The target is subunit IIA of a PTS lactose/cellobiose transporter from Atopobiaceae, or possibly one domain of it. Its site is a helical surface that mixes nonpolar patches with acidic side chains, and the binder is a 112-residue nanobody.

Target sequence: MTPDELNELSCMLIAYAGEAYAHFNKAIDLASEGDFEASDREVSEGREAIATAHKSQISLLQADATDGVSGMGVLAVHAQDHLMNAMSFENTAKRIVALYRRISAIESRG

Starting nanobody: EVQLVESGGGLVQAGGSLRLSCVASGITSSIYALAWYRQPPGNERDWVATIVERYTAYADSVKGRFTVSRDNAKNTLYLQMNSLEPEDTATYYCWDHSRKIWGQGTLVTVSS

Predicted structure:
């Protein structure tokens, strides 16, 4: 894997991780507005972005195993951090959406 | 829908400068990654530069000569190209990594 290929893959990983994170934030916002159908679609879009990011991550892990530490730059390390943040946020976002569903149900009885 | 439109290409002598623009329409997300690729005549598209959030990355062949930037208020991606060489002759394309869409391209010709 060339340095250009490594940097390109790192940017792709950051991009898809960022999209996933944005989708999960949007899902929360939509749930807060009571639009749970749109919220669920955003959660699904976020999971798809994570799946796409995993393809780039596999390539980076294979390059690291071959080239070792000297073959991985700071950008690649940042890319992994972005993916981990997005994956961690998925579960939290789903729990917050579920909370808004419960609040909506309570408000309907009031 | 998202559309990308490049502009700013043209004929320039070696050592000269050009600034390319890519206007993105239909983008509703505040987070997105945009890139420049180029396709030299008779060759495949090569990665040039990417900007995502606050991070930028460049192909080794353009590092120090090209600068990518964006104006989020205008949804516009820029490529400032300095110290141009004949090898930089190519059609330059804007690419959205998340949505997998290309612009139409803008031709840059660098004469020796």
């Amino acid at each position: 894997m060339t340095p250009d290929e490594l940097n390109e893959l790192s940017c792709m990983l950051i991009a898809y991780a960022g999209e996933a994170y944005a989708h999960f934030n949007k899902a929360i916002d939509l749930a807060s507005e009571g639009d749970f159908e749109a919220s669920d679609r955003e959660v699904s879009e976020g999971r798809e972005a994570i799946a796409t990011a995993h393809k780039s991550q596999i390539s980076l892990l294979q390059a690291d195993a071959t080239d070792g530490v000297s073959g991985m730059g700071v950008l690649a390390v940042h890319a992994q951090d972005h993916l981990m943040n997005a994956m961690s946020f998925e579960n939290t976002a789903k729990r917050i959406v579920a909370l808004y569903r419960r609040i909506s149900a309570i408000e309907s009885r009031g | 829908e998202v559309q990308l439109v490049e502009s700013g290409g043209g004929l320039v002598q070696a050592g000269g400068s050009l600034r390319l623009s890519c206007v993105a329409s239909g983008i509703t997300s505040s987070i997105y990654a945009l890139a420049w690729y180029r396709q030299p005549p008779g060759n495949e598209r090569d990665w040039v530069a990417t900007i995502v959030e606050r991070y930028t990355a460049y192909a080794d062949s353009v590092k120090g000569r090209f600068t990518v930037s964006r104006d989020n208020a205008k949804n516009t991606l820029y490529l400032q190209m300095n110290s141009l060489e004949p090898e930089d002759t190519a059609t330059y394309y804007c690419w959205d990594h998340s949505r997998k869409i290309w612009g139409q391209g803008t031709l840059v010709t660098v004469s020796s």

Numbering runs sequentially along each chain, without an antibody numbering scheme. All structures and binding effects here are predicted by computation, not measured in a laboratory.

At the start, the nanobody's framework meets target D4, N7 and E8. Its CDR2 loop covers target C11, I14, A15 and H78, CDR1 lies against A15 and G18, and CDR3 reaches M12, Y16 and E19. Every swap is in the binder, and each candidate is built on and compared with the template, the best design so far.

## Candidate 1

Q: What follows from V to P at position 52 and E to G at position 53, both in CDR2?

A: The rank is about the same, so the template stays. Proline keeps valine's nonpolar contacts with target I14 and A15 and adds C11, while glycine gives up a faint touch on G18 and H82. Binder Y32 gains target G18, but binder A33 loses A15, so the changes may cancel.

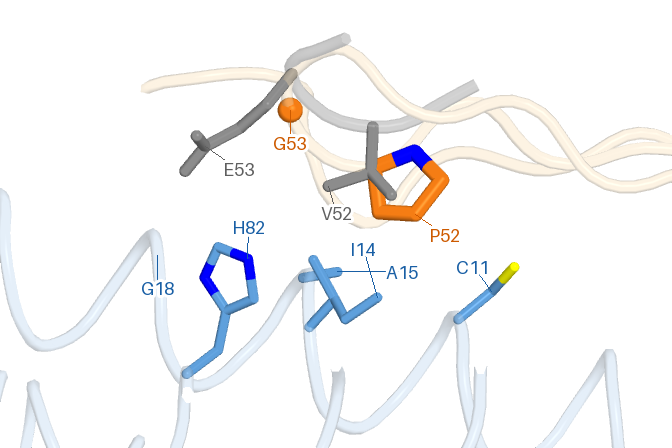
V to P at position 52 and E to G at position 53 near target C11, I14, A15, G18 and H82, with old side chains gray, new ones orange and target residues blue. Throughout, dashed lines are the polar contacts of just the one model drawn; some don't hold up in repeat predictions, and the text doesn't count them.

## Candidate 2

Q: How does S to F at position 29, in CDR1, fare?

A: It ranks lower and is dropped. The serine has no lasting hold on the target, and the phenylalanine version cannot be placed reliably, so contacts do not explain the loss.

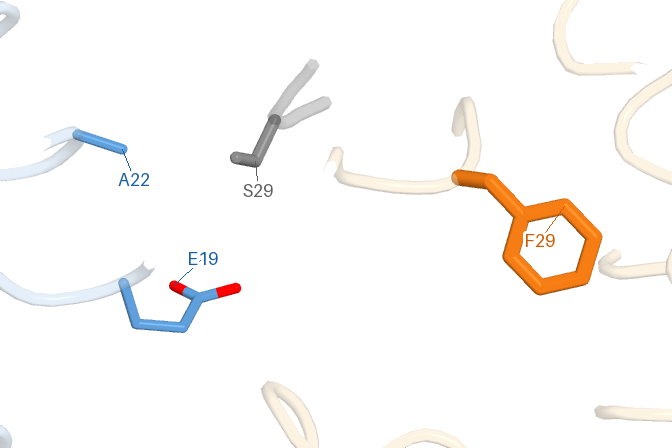
S to F at position 29, overlaid on the template's pose, with target E19 and A22.

## Candidate 3

Q: What about S to R at position 29 with A to D at position 59, in CDR2?

A: The pair is expected to reduce affinity and is discarded. Binder A59 grazes target D4, so an aspartate there might be repelled. The pose is uncertain, however, and the arginine could also be responsible.

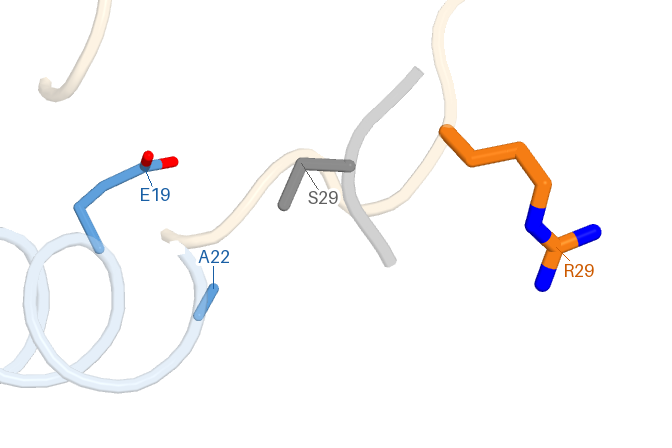
S to R at position 29, overlaid on the template's pose, with target E19 and A22.

## Candidate 4

Q: Where do Y to S at position 32, in CDR1, and A to P at position 59 leave the design?

A: It ranks below the template, which stays. The original residues only brush target E19 and D4, respectively, and no dependable pose emerges after the swaps. Proline may strain the backbone, but neither change is isolated.

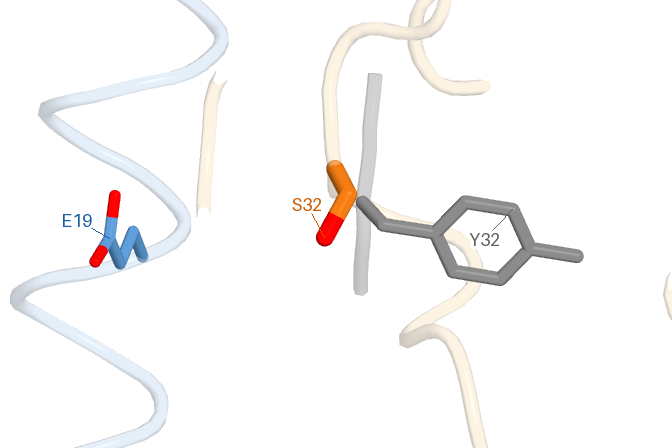
Y to S at position 32, with target E19.

## Candidate 5

Q: What comes of A to W at position 59 with R to G at position 99, in CDR3?

A: Affinity is expected to fall, and neither swap is kept. Tryptophan adds much bulk beside target D4, while glycine may loosen CDR3, although binder R99 makes no regular target contact. With the pose unresolved, both explanations are guesses.

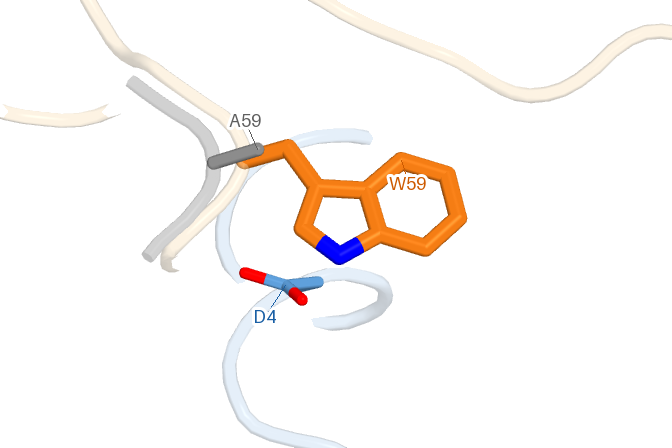
A to W at position 59, with target D4.

## Candidate 6

Q: How do T to I at position 28, T to I at position 50, Y to A at position 55 and S to K at position 98 fare together?

A: This candidate, altered in all three loops, ranks lower and is set aside. In the template, binder T50 rests on target C11, Y55 lies against target H78, and S98 hydrogen-bonds to target E19, while T28 has no regular partner. Crowding C11 or removing the ring beside H78 could hurt, but the new placement is too uncertain to tell.

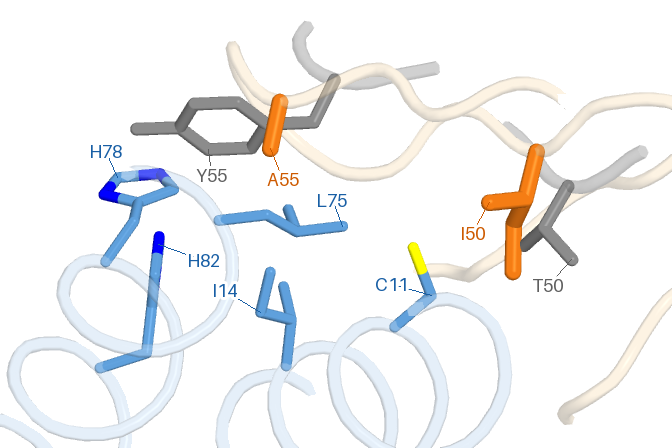
Y to A at position 55 and T to I at position 50, with target C11, I14, L75, H78 and H82.

## Candidate 7

Q: What does T to D at position 50, in CDR2, do alone?

A: It is expected to reduce affinity, so threonine stays. No trustworthy pose results. A charge is plausibly costly to bury against target C11, especially with acidic E8 nearby.

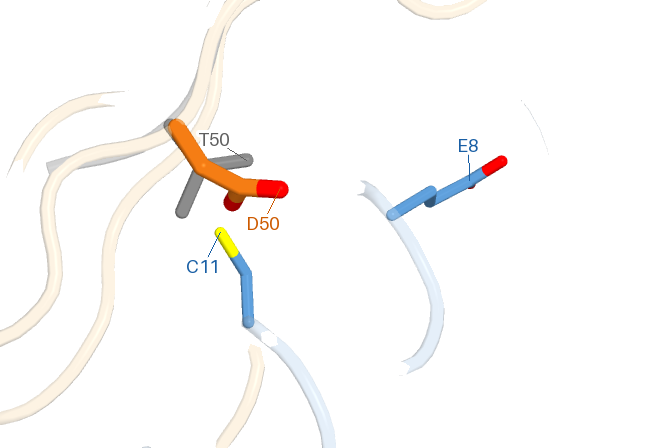
T to D at position 50, overlaid on the template's pose, with target E8 and C11.

## Candidate 8

Q: How does A to L at position 57, in CDR2, compare?

A: Leucine ranks lower and is not kept. Alanine lightly touches target N7, C11 and L75. Leucine may reach too far for that space, though the candidate has no reliable pose to confirm it.

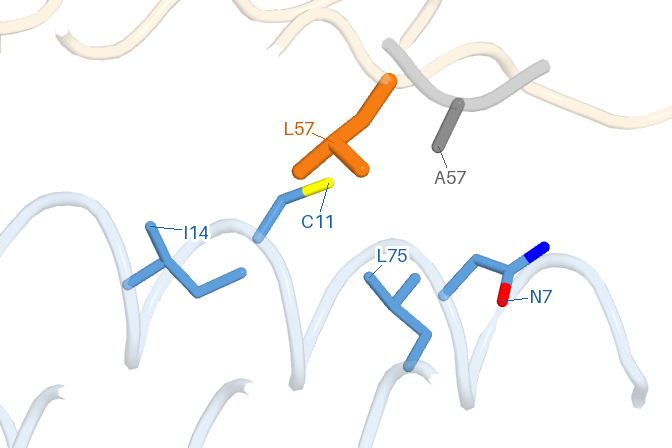
A to L at position 57, with target N7, C11, I14 and L75.

## Candidate 9

Q: What follows from S to D at position 29 and A to V at position 33, both in CDR1?

A: Predicted affinity drops, and the template stands. Binder A33 sits against target A15, where valine's branches might not fit. But the pose is doubtful, and every candidate that replaces binder S29 has ranked lower, so either swap could matter.

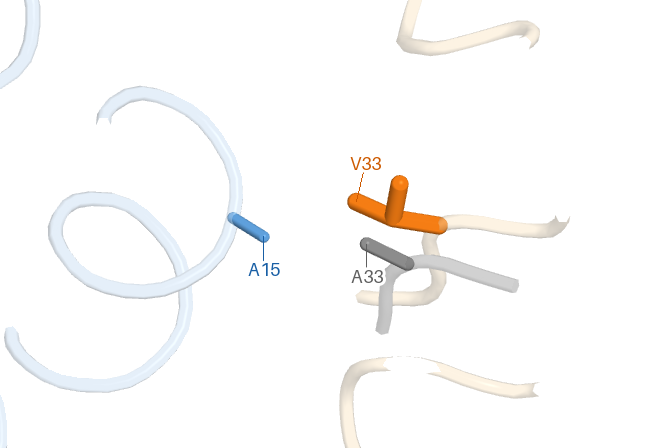
A to V at position 33, with target A15.

## Candidate 10

Q: What about Y to H at position 32, T to I at position 50, V to L at position 52 and Y to R at position 55?

A: The set ranks lower and is dropped. Besides altering a light touch on target E19, it enlarges the side chains facing C11, I14 and A15 and replaces the ring beside H78 with a charge. Crowding is plausible, but no credible pose singles out a cause.

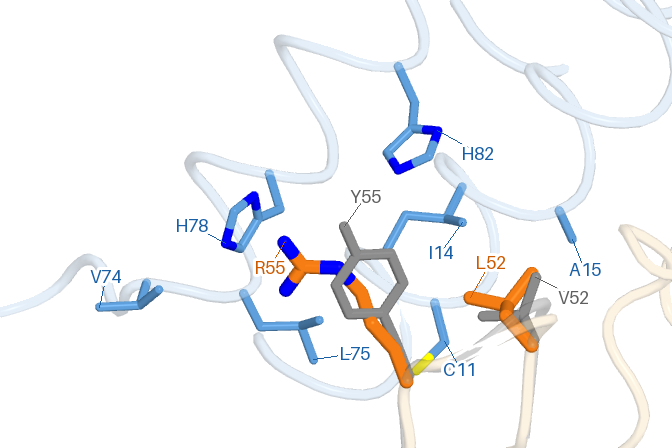
Y to R at position 55 and V to L at position 52, overlaid on the template's pose, with target C11, I14, A15, V74, L75, H78 and H82.

## Candidate 11

Q: What does T to S at position 50 do?

A: It is expected to enhance affinity and becomes the template. Serine keeps the contact with target C11 while shedding a methyl group. Binder Y55 gains target L75, although binder H97 loses its backbone hydrogen bond to target Y16. Given the results with aspartate and isoleucine, a small neutral residue seems to let CDR2 settle best.

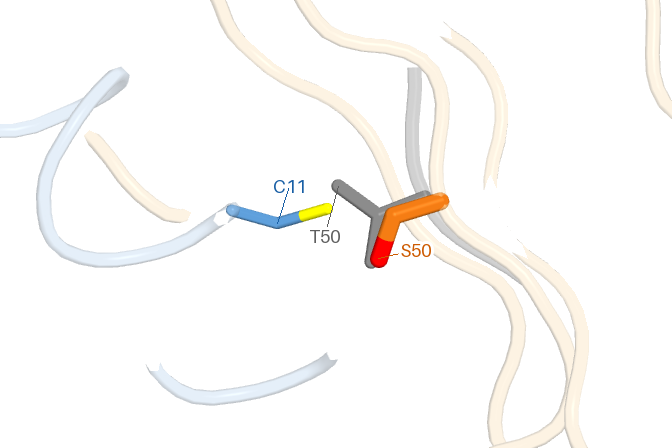
T to S at position 50, with target C11.

## Candidate 12

Q: How does E to D at position 53 fare?

A: Expected affinity is essentially unchanged, so the swap is not adopted. Both acids merely skim target H82, which suggests that their length matters little here. Elsewhere, binder I31 loses contact with target G18.

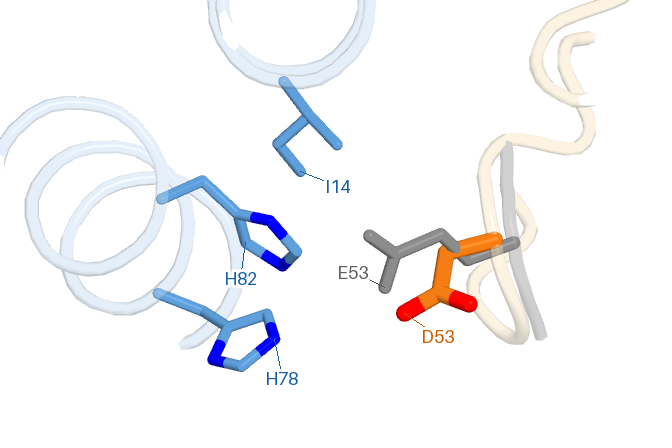
E to D at position 53, with target I14, H78 and H82.

## Candidate 13

Q: What comes of H to Y at position 97, in CDR3?

A: Tyrosine ranks higher and is carried forward. It keeps histidine's contacts with target M12 and A15, adds contact with Y16, and restores the backbone hydrogen bond to that residue. The larger ring probably covers this mostly nonpolar patch more fully.

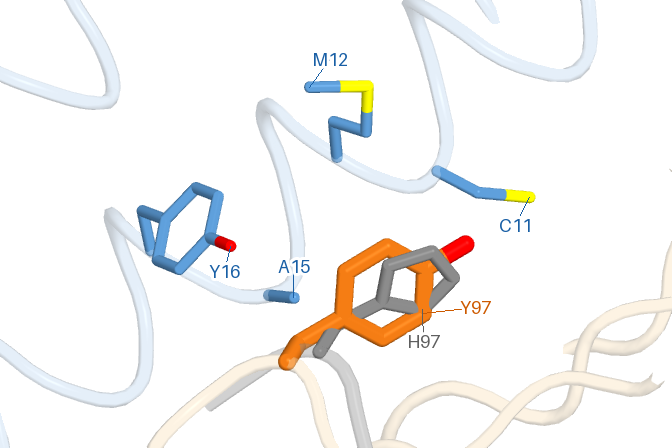
H to Y at position 97, with target C11, M12, A15 and Y16.

## Candidate 14

Q: What follows from E to D at position 53, T to I at position 56, A to V at position 57 and S to K at position 98?

A: Together they are expected to enhance affinity, and all enter the template. Valine nestles against target N7, C11 and L75, where alanine only grazed the last two, perhaps fitting because it is shorter than leucine. Lysine turns a faint touch on target E19 into a salt bridge.

Binder D53 only brushes target I14 and H82, and position 56 has no lasting contact before or after. The valine and lysine are the likeliest contributors, but neither is tested alone.

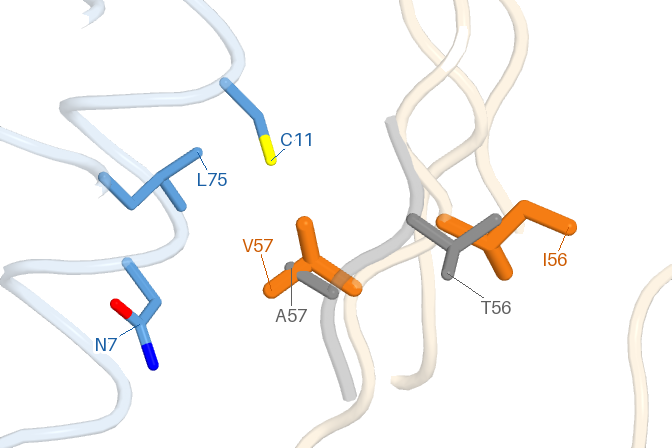
A to V at position 57 and T to I at position 56, with target N7, C11 and L75.

## Candidate 15

Q: How do Y to G at position 32 and K to W at position 98 fare together?

A: The pair ranks higher and forms the new template. Glycine gives up tyrosine's contacts with target A15 and G18, while tryptophan spreads over G18, E19 and A22 and hydrogen-bonds to the A15 backbone. Removing one ring may make room for the other, against helix residues small enough to admit it.

Binder K100 takes over the salt bridge to target E19 but leaves target Y16, and binder Y97 loses its backbone hydrogen bond. The gain belongs to the pair.

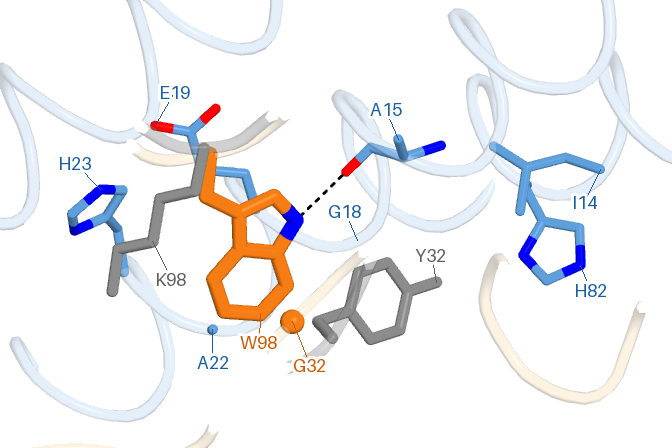
K to W at position 98 and Y to G at position 32, with target I14, A15, G18, E19, A22, H23 and H82.

## Candidate 16

Q: What does Y to K at position 97 do?

A: It ranks far lower, so tyrosine stays. Lysine still reaches target M12 and A15 but loses Y16. The salt bridge from binder K100 to target E19 also disappears, as does the contact of binder D53 with target H82. A flexible, charged chain seems a poor substitute for a ring on this patch.

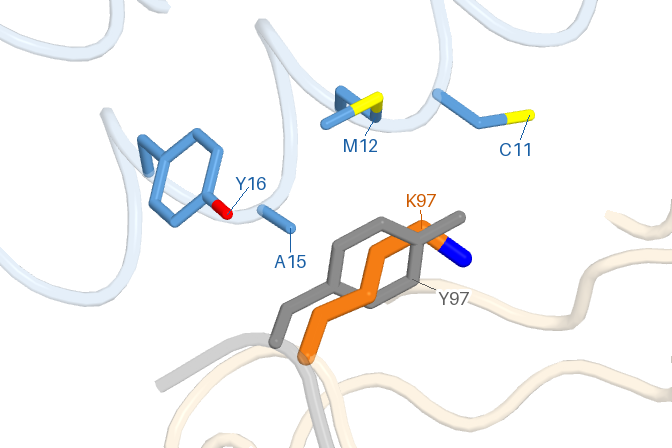
Y to K at position 97, with target C11, M12, A15 and Y16.

## Candidate 17

Q: How does A to K at position 59 compare?

A: The rank hardly moves, and the template is retained. Lysine turns a light touch on target D4 into close contact and a salt bridge. Competition from water at this edge of the site may explain why the pairing adds so little.

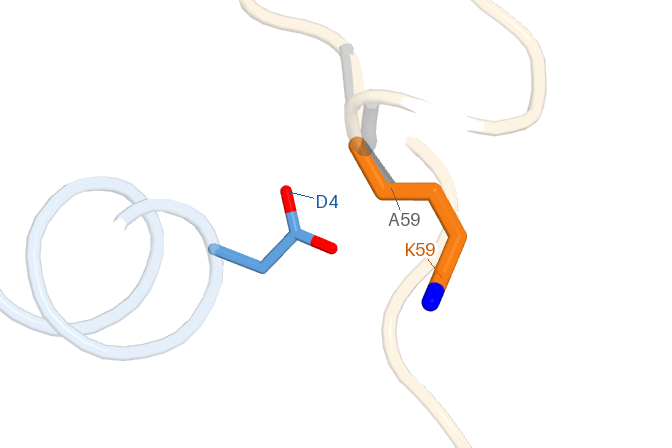
A to K at position 59, with target D4.

## The resulting design

Candidate 15 is the best overall, ranking far higher than the start with a confidently predicted interface. It carries the new residues G32, S50, D53, I56, V57, Y97 and W98.

Final nanobody: EVQLVESGGGLVQAGGSLRLSCVASGITSSIGALAWYRQPPGNERDWVASIVDRYIVYADSVKGRFTVSRDNAKNTLYLQMNSLEPEDTATYYCWDYWRKIWGQGTLVTVSS

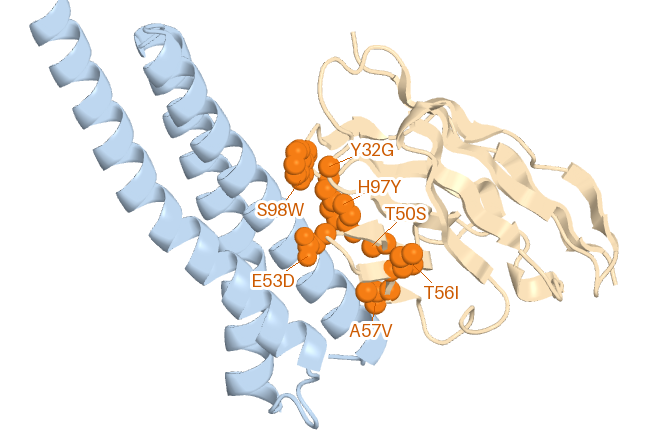
The final complex, with the target pale blue, the binder pale orange and side chains that differ from the start as orange spheres.

The predictions favor a close, uncharged fit around target C11, I14 and A15, with small S50 and compact A33, V52 and V57 in the binder. They also favor aromatic side chains in CDR3: Y97 over target M12, A15 and Y16, and W98 over G18, E19 and A22, the latter paired with G32. Single swaps support S50 and Y97 most directly.

Around this core, the modelled interface uses binder Y55 against target I14 and H78, K100 paired with target E19, and framework Y37 and W47 on target D4, N7 and E8, though these are never varied alone.

The predictions argue against aspartate at binder position 50, leucine at 57, phenylalanine at 29 and especially lysine at 97. An extra salt bridge to target D4 offers little expected gain, so they favor attention to shape at the center of the site over added charge at its edge.